Interviewer: The target is the cellulose biosynthesis protein BcsD from Asaia, and the site spans strands, loops and helix ends.

Its sequence is: MISPDFSLFIHSLATELELQAGAEESDALLFSIGKRVAARLPLPHCHTTASFELECNAILALIGWGRIALEYDPQKNILHLYINDHPQVGALGKPVGTWFASFYAGALTAWFAQTGETVTLRHVTAASGNGLAFAVDARD

The starting nanobody, numbered sequentially along its chain, is: QVQLQESGGGLVQPGGSLRLSCAASGDISKLWTTGWYRQSPGKQRELVATIIGKRLAYHVYSVKGRFTISRENAKNAWYLQMNSLKPEDTGVYYCHAMDYFSRESWGQGTQVTVSS

Here is the predicted structure of the unmutated complex.
């Protein structure tokens, strides 16, 4: 069985999207795509950060899109969300490997909403090279 | 800022249960976190559990499975159900709230003693 390699197509799509629409519109599109994926792959009922992490990771493992970790810092009162082993784009130049940040923000925002939490995921700098990191902020 | 008042502490045997209540003076719907800390003898105050946002519960490892935090927005209150209590759970329990500007409110504390 031979699977198609979508890398060059995805890189070309990302490049063309940024050229045609600009970075802001590209991020908005990726966010919407993430929300659509979360709608098609809904979470079961989650009441704790541990169950949210577990159930999101079950879905992500099914589709091969990395894994998340939630870490609460009670000193700063910040809920952090880290994503590891996410798909990479950017071996061929721009866009680079963090291009999926807005996709993940869309999907996770929608998954949080499915638990009754309206949040904003603010992209923050990951300490190590392959990860994405967010701070989870309440929207209201 | 809201004013917080704990109730429900007391003396209980190992394996027993207690339910702590935190009553807030105002609308808690604007709080980012609403939770419980404890201070054991000779130790620093530490987080026990908190509700992040409206309903997403976080419990520290040492109490996971034994304690359950819950929140009732209509009553401006949140609770800590403590089951399977151990002597290590002895301490003063404080309710705590933080708004989106990192402004904190603390209760005065309620004593929980787990002893034979």
């Amino acid at each position: 069985m031979i699977s198609p390699d979508f890398s060059l197509f995805i890189h070309s799509l990302a490049t063309e999207l940024e050229l045609q629409a600009g970075a802001e519109e590209s991020d908005a599109l990726l966010f919407s795509i993430g929300k659509r994926v979360a709608a098609r792959l809904p979470l079961p009922h989650c009441h704790t950060t541990a169950s949210f992490e577990l159930e999101c990771n079950a879905i992500l493992a099914l589709i091969g899109w990395g894994r998340i970790a939630l870490e609460y810092d009670p000193q700063k009162n910040i809920l952090h969300l880290y994503i590891n082993d996410h798909p990479q784009v950017g071996a061929l130049g721009k866009p680079v490997g963090t291009w999926f940040a807005s996709f993940y923000a869309g999907a996770l925002t929608a998954w949080f909403a499915q638990t009754g939490e309206t949040v904003t995921l603010r992209h923050v700098t990951a300490a190590s090279g392959n990860g994405l990191a967010f701070a989870v902020d309440a929207r209201d | 800022q809201v004013q917080l008042q704990e109730s429900g502490g007391g003396l209980v045997q190992p394996g027993g249960s207690l339910r702590l209540s935190c009553a807030a003076s105002g609308d808690i719907s604007k709080l980012w976190t609403t939770g419980w800390y404890r201070q054991s003898p000779g130790k620093q105050r530490e987080l026990v559990a908190t509700i992040i946002g409206k309903r997403l519960a976080y419990h520290v490892y040492s109490v996971k499975g034994r304690f359950t935090i819950s929140r009732e927005n209509a009553k401006n209150a949140w609770y800590l159900q403590m089951n399977s209590l151990k002597p290590e759970d002895t301490g003063v329990y404080y309710c705590h709230a933080m708004d989106y500007f990192s402004r904190e409110s603390w209760g005065q504390g309620t004593q929980v003693t787990v002893s034979s």

How do they meet?

Designer: The binder's CDR2 backbone hydrogen-bonds to target H47, T49 and E117, while CDR1 and CDR3 reach target N77 and A138. All structures and binding effects here are computed, not measured.

Interviewer: What does R55G do in CDR2?

Designer: It ranks about level with the template, our best design so far. Glycine loses contact with target G116 but keeps the backbone bond to E117, suggesting the side chain is dispensable.

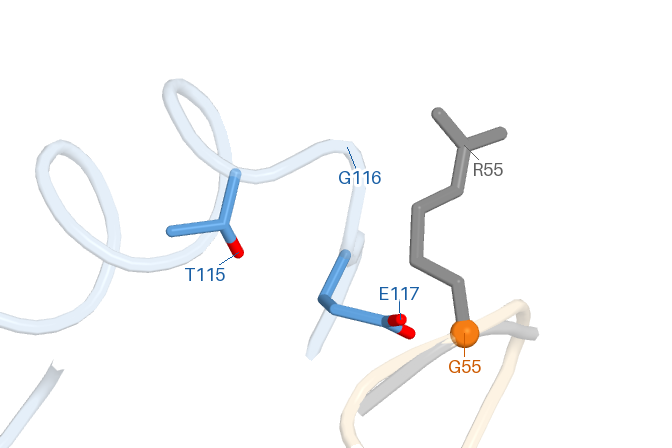
R55G is shown with the old side chain gray, the new orange, and target T115, G116 and E117 blue. Throughout, dashed lines are the polar contacts of just the one model drawn; the text follows the consensus of the predictions, so the two can differ.

Interviewer: And M98D, in CDR3?

Designer: The ranking hardly moves. Aspartate still touches target N77 and adds a hydrogen bond to it, without evident benefit.

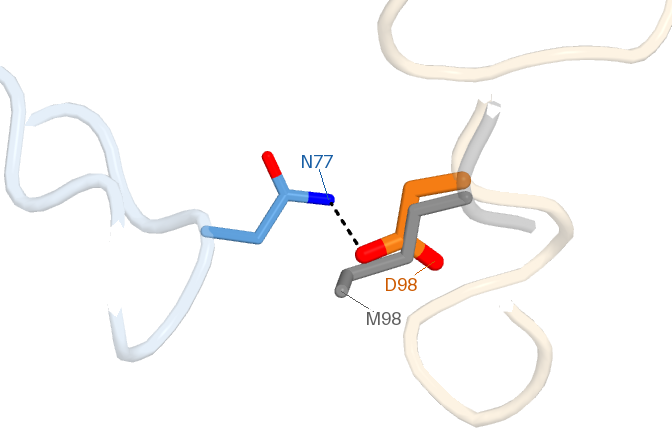
M98D is shown beside target N77.

Interviewer: What about Y58L, in CDR2?

Designer: It ranks about the same. Leucine rests against target T49 and Y72 as tyrosine does, so a ring seems unnecessary.

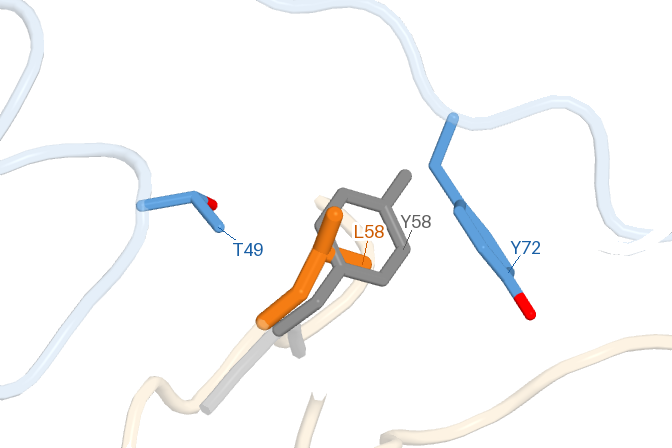
Y58L appears with target T49 and Y72.

Interviewer: Suppose R55K, A57I and Y58E come together.

Designer: That design ranks worse. The backbone bonds survive and glutamate hydrogen-bonds to target T49, but packing against target G116, T48 and T49 goes. No single change can be blamed.

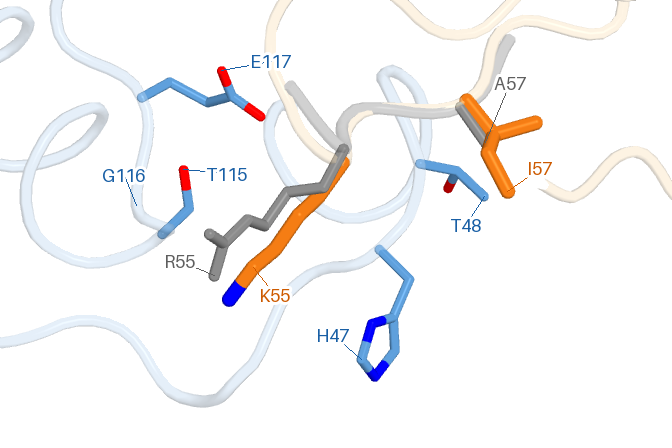
A57I and R55K appear with target H47, T48, G116 and E117.

Interviewer: How does S102R fare in CDR3?

Designer: It ranks better and becomes the template. Serine has no stable contact, whereas the longer arginine hydrogen-bonds to the backbone of target K76, which may explain the gain. Target N77 also trades its bonds with binder W32 and T33 for one with framework Y37.

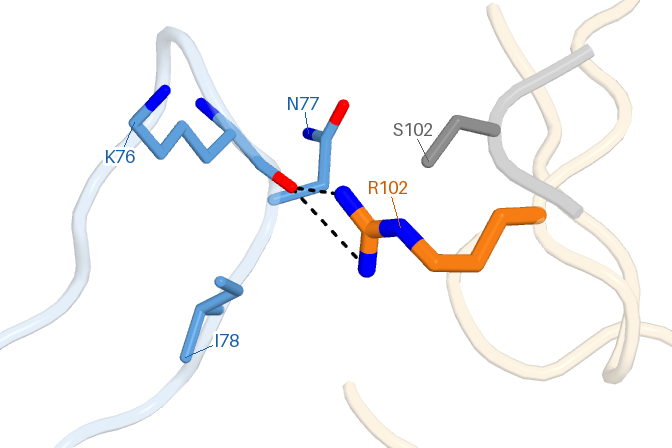
S102R is shown with target K76, N77 and I78.

Interviewer: What about I52L, R55Y and L56V in CDR2?

Designer: Together they are expected to hurt. Tyrosine gains target G116, but position 52 loses target Y72. Valine touches target T115 while giving up F112 and E117, backbone bond included, so it may be too short.

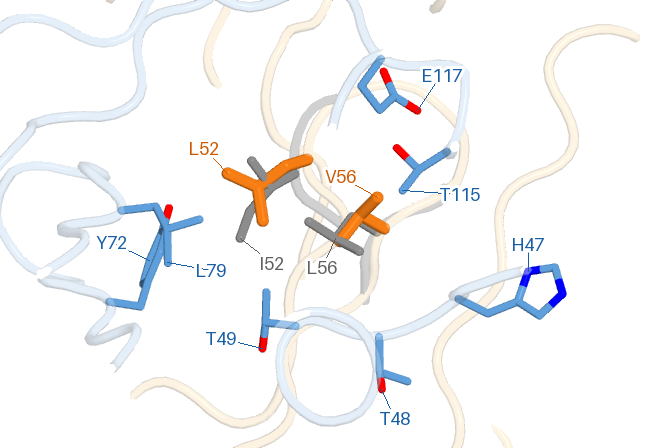
L56V and I52L appear with target T49, Y72, L79, T115 and E117.

Interviewer: And Y58W?

Designer: It ranks worse. Tryptophan keeps target Y72 and adds T49, so the contacts don't explain the drop.

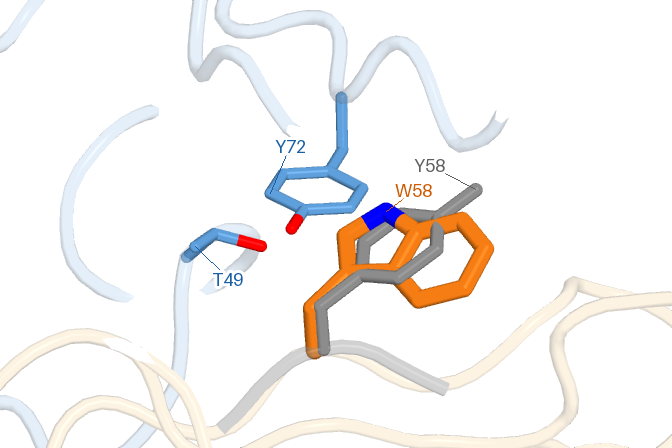
Y58W is shown beside target T49 and Y72.

Interviewer: What happens with I52F, Y58H and F101R?

Designer: The design ranks better, and all three carry forward. Phenylalanine keeps target Y72 and L79 and adds T49. Histidine, a compact polar ring, stays on target Y72 while touching and hydrogen-bonding to T49. CDR3 position 101 has no lasting contact before or after. Closer engagement of target T49 may contribute, though no change is isolated.

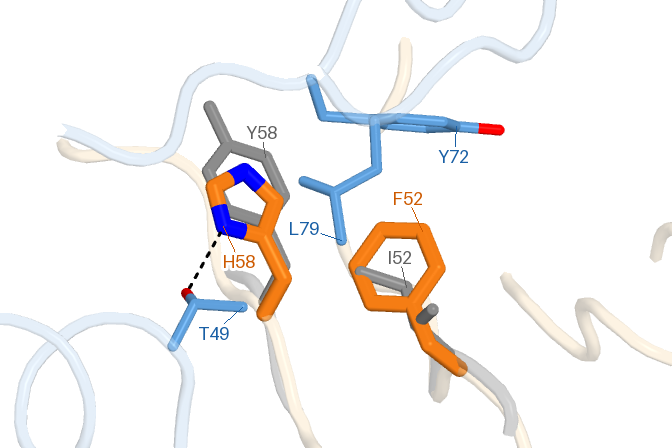
I52F and Y58H appear with target T49, Y72 and L79.

Interviewer: What does W32R do in CDR1?

Designer: It is expected to help and joins the template. Tryptophan lies against target V119, V136 and A138. Arginine leaves the valines, forms a salt bridge with target D137 and hydrogen-bonds to the backbones of K76 and N77. A positive hydrogen-bond donor plausibly suits these oxygen atoms better.

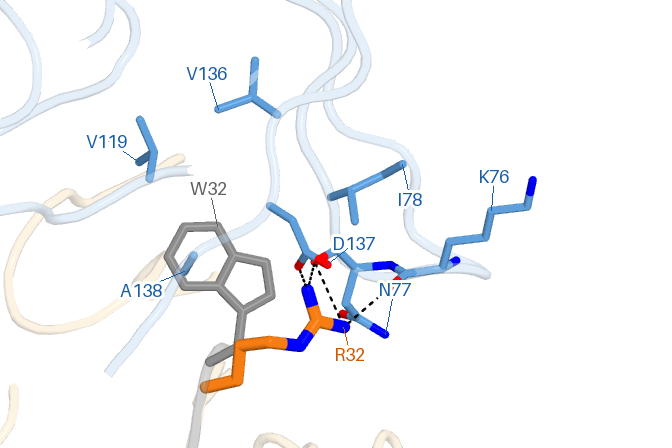
W32R is shown with target K76, N77, V119, V136, D137 and A138.

Interviewer: And R102Y?

Designer: It roughly ties, so arginine stays. Binder R102 now has a salt bridge to target D137. Tyrosine instead touches D137 and hydrogen-bonds to it and to target R139, apparently an even trade.

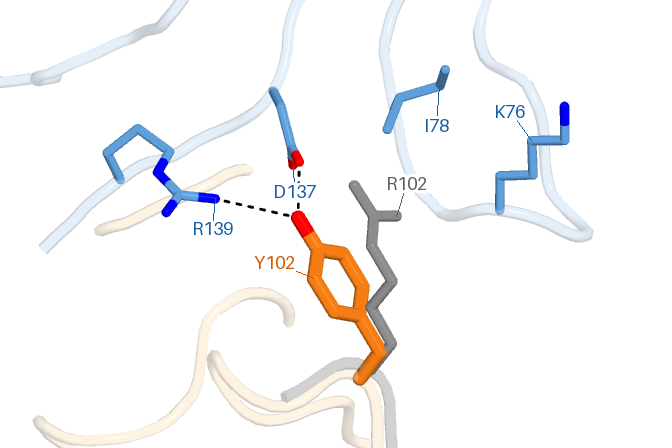
R102Y appears with target K76, I78, D137 and R139.

Interviewer: How about K30N, L56F and H96R?

Designer: That ranks far worse. CDR1 position 30 loses a glancing contact with target D140, phenylalanine touches more target residues than leucine, and CDR3's R96 bonds to the backbone of target P74. Meanwhile binder R32 loses its bond to target K76, and binder Y37 its bond to target N77. Disturbing that network may outweigh the additions.

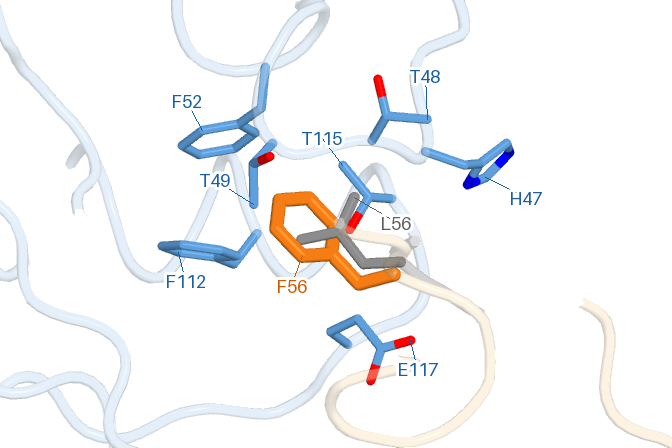
L56F is shown with target H47, T48, F52, F112 and E117.

Interviewer: What about G53E, in CDR2?

Designer: It is expected to hurt greatly. Glycine only grazes target E117 and A138. Glutamate bonds to A138's backbone but puts a negative charge beside E117, and binder R32 loses its salt bridge. Repulsion and crowding are likely causes.

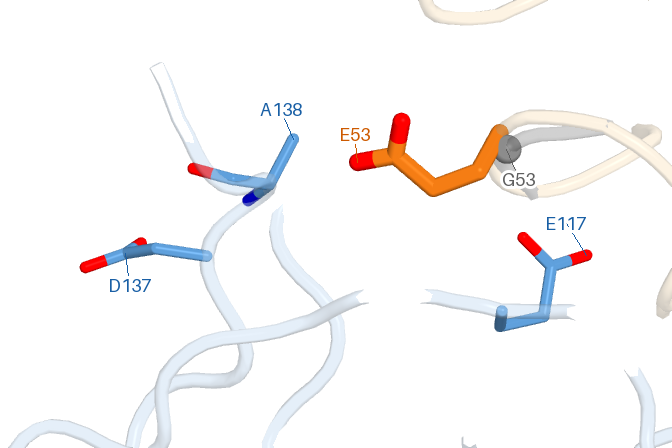
G53E appears with target E117, D137 and A138.

Interviewer: And L56F alone?

Designer: It ranks worse, though less so than the triple change containing it. The ring keeps leucine's contacts and adds the target's H47, F52, L70 and T115, yet binder R32 again loses its bond to target K76. The bulk may shift the binder.

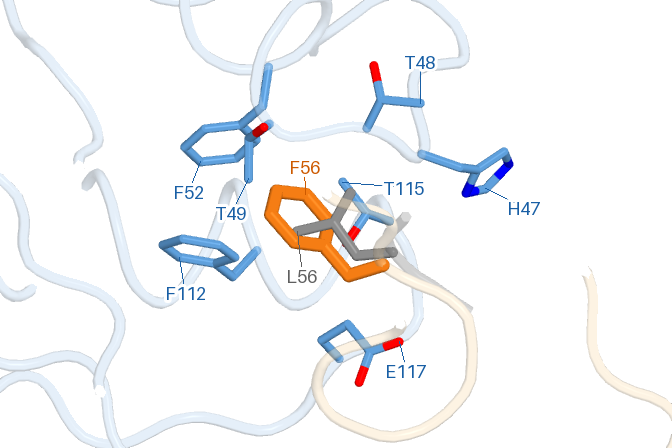
L56F is shown among target H47, F52, F112 and T115.

Interviewer: What does T50P do in CDR2?

Designer: The ranking is essentially unchanged, and threonine stays. Both residues touch target Y72, so the hydroxyl appears unimportant.

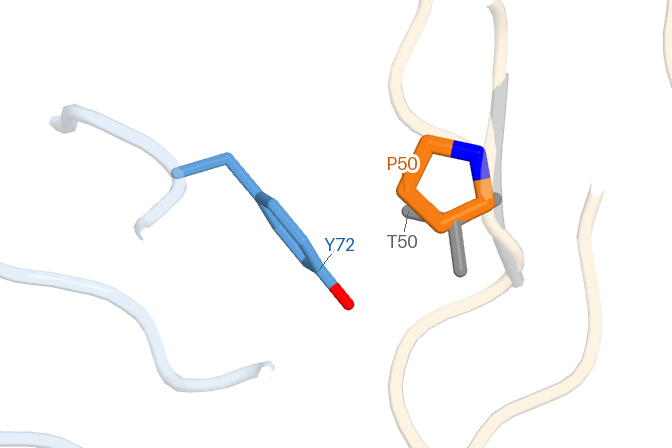
T50P appears beside target Y72.

Interviewer: How do F52L, K54G and Y100H fare?

Designer: They rank far worse. In this template, binder F52 lies across target I78, L79 and V136 to A138, whereas leucine reaches only Y72 and L79. Glycine keeps the backbone bond to target E117, and histidine in CDR3 loses target R139 but hydrogen-bonds to D140. Binder R32 also loses its bonds to the target backbone, which may add to the cost of the lost packing.

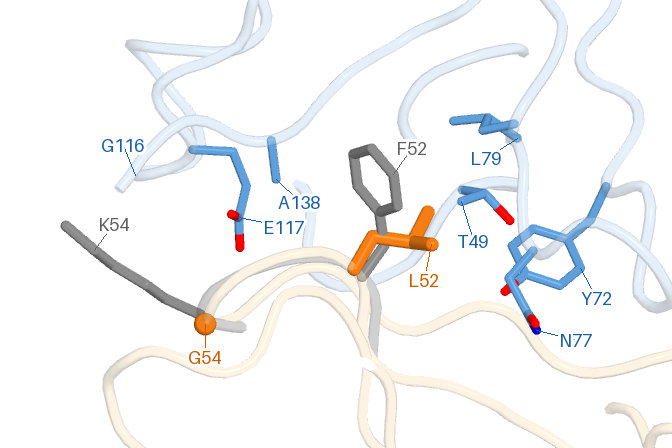
F52L and K54G are shown with target Y72, L79, E117 and A138.

Interviewer: And F52D, M98F and Y100F?

Designer: This design ranks far worse. Its placement is too uncertain to say what becomes of the old contacts around target L79, N77 and A138. Burying a charge in place of binder F52 could be costly, but that is conjecture.

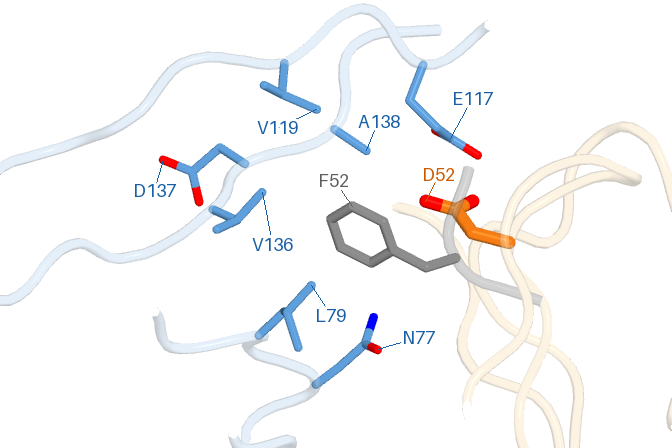
F52D appears with target L79, V136, D137 and A138.

Interviewer: What about L31Y, F52I and H58Y?

Designer: They are expected to hurt. CDR1 position 31 makes no stable contact either way. Isoleucine touches only target Y72 and L79, Y58 lacks histidine's hydrogen bond to target T49, and binder R32 loses its bonds to target K76 and N77. This supports the binder's F52 and H58 as a pair, without separating them.

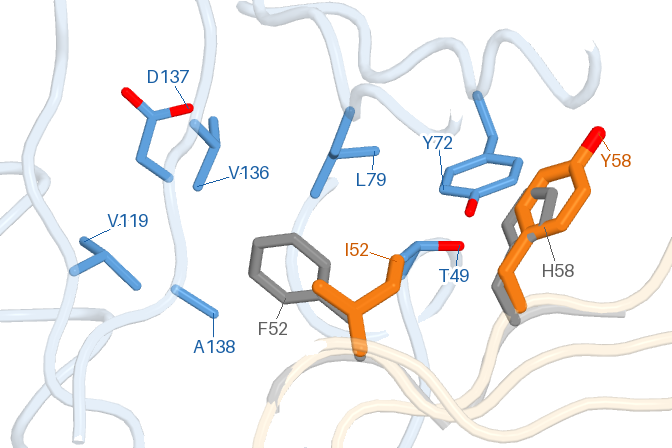
F52I and H58Y are shown with target T49, Y72, L79 and V136.

Interviewer: Which design is best overall?

Designer: The one carrying W32R, I52F, Y58H, F101R and S102R. It ranks far better than the start, with a confidently predicted interface.

Its sequence is: QVQLQESGGGLVQPGGSLRLSCAASGDISKLRTTGWYRQSPGKQRELVATIFGKRLAHHVYSVKGRFTISRENAKNAWYLQMNSLKPEDTGVYYCHAMDYRRRESWGQGTQVTVSS

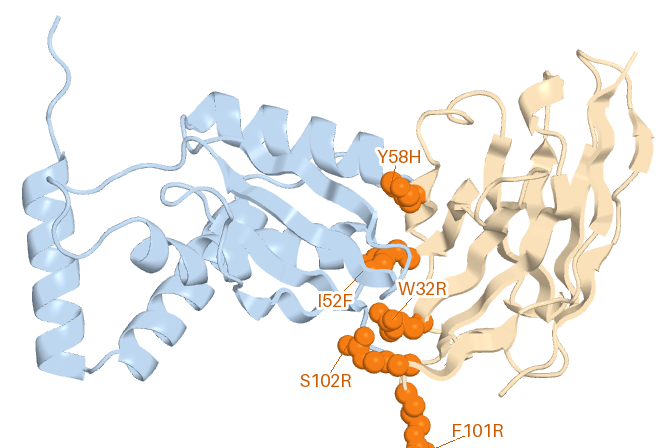
The final complex shows the target pale blue and the binder pale orange, with changed side chains as orange spheres.

Interviewer: What does this target want from a binder?

Designer: The predictions favor CDR2 backbone bonds to target H47, T49 and E117, with leucine at binder position 56 against target F112. They also favor long hydrogen-bond donors around target K76, N77 and D137: arginine at binder position 32, and arginine or tyrosine at 102. Phenylalanine at 52, across the target's strands, and histidine at 58, beside target T49, look useful, though that evidence comes from combined changes.

They disfavor glutamate at binder position 53, beside target E117, as well as phenylalanine at 56 and tryptophan at 58. Each of those adds contacts yet ranks worse, so fit and charge seem to matter more than touching more of the target.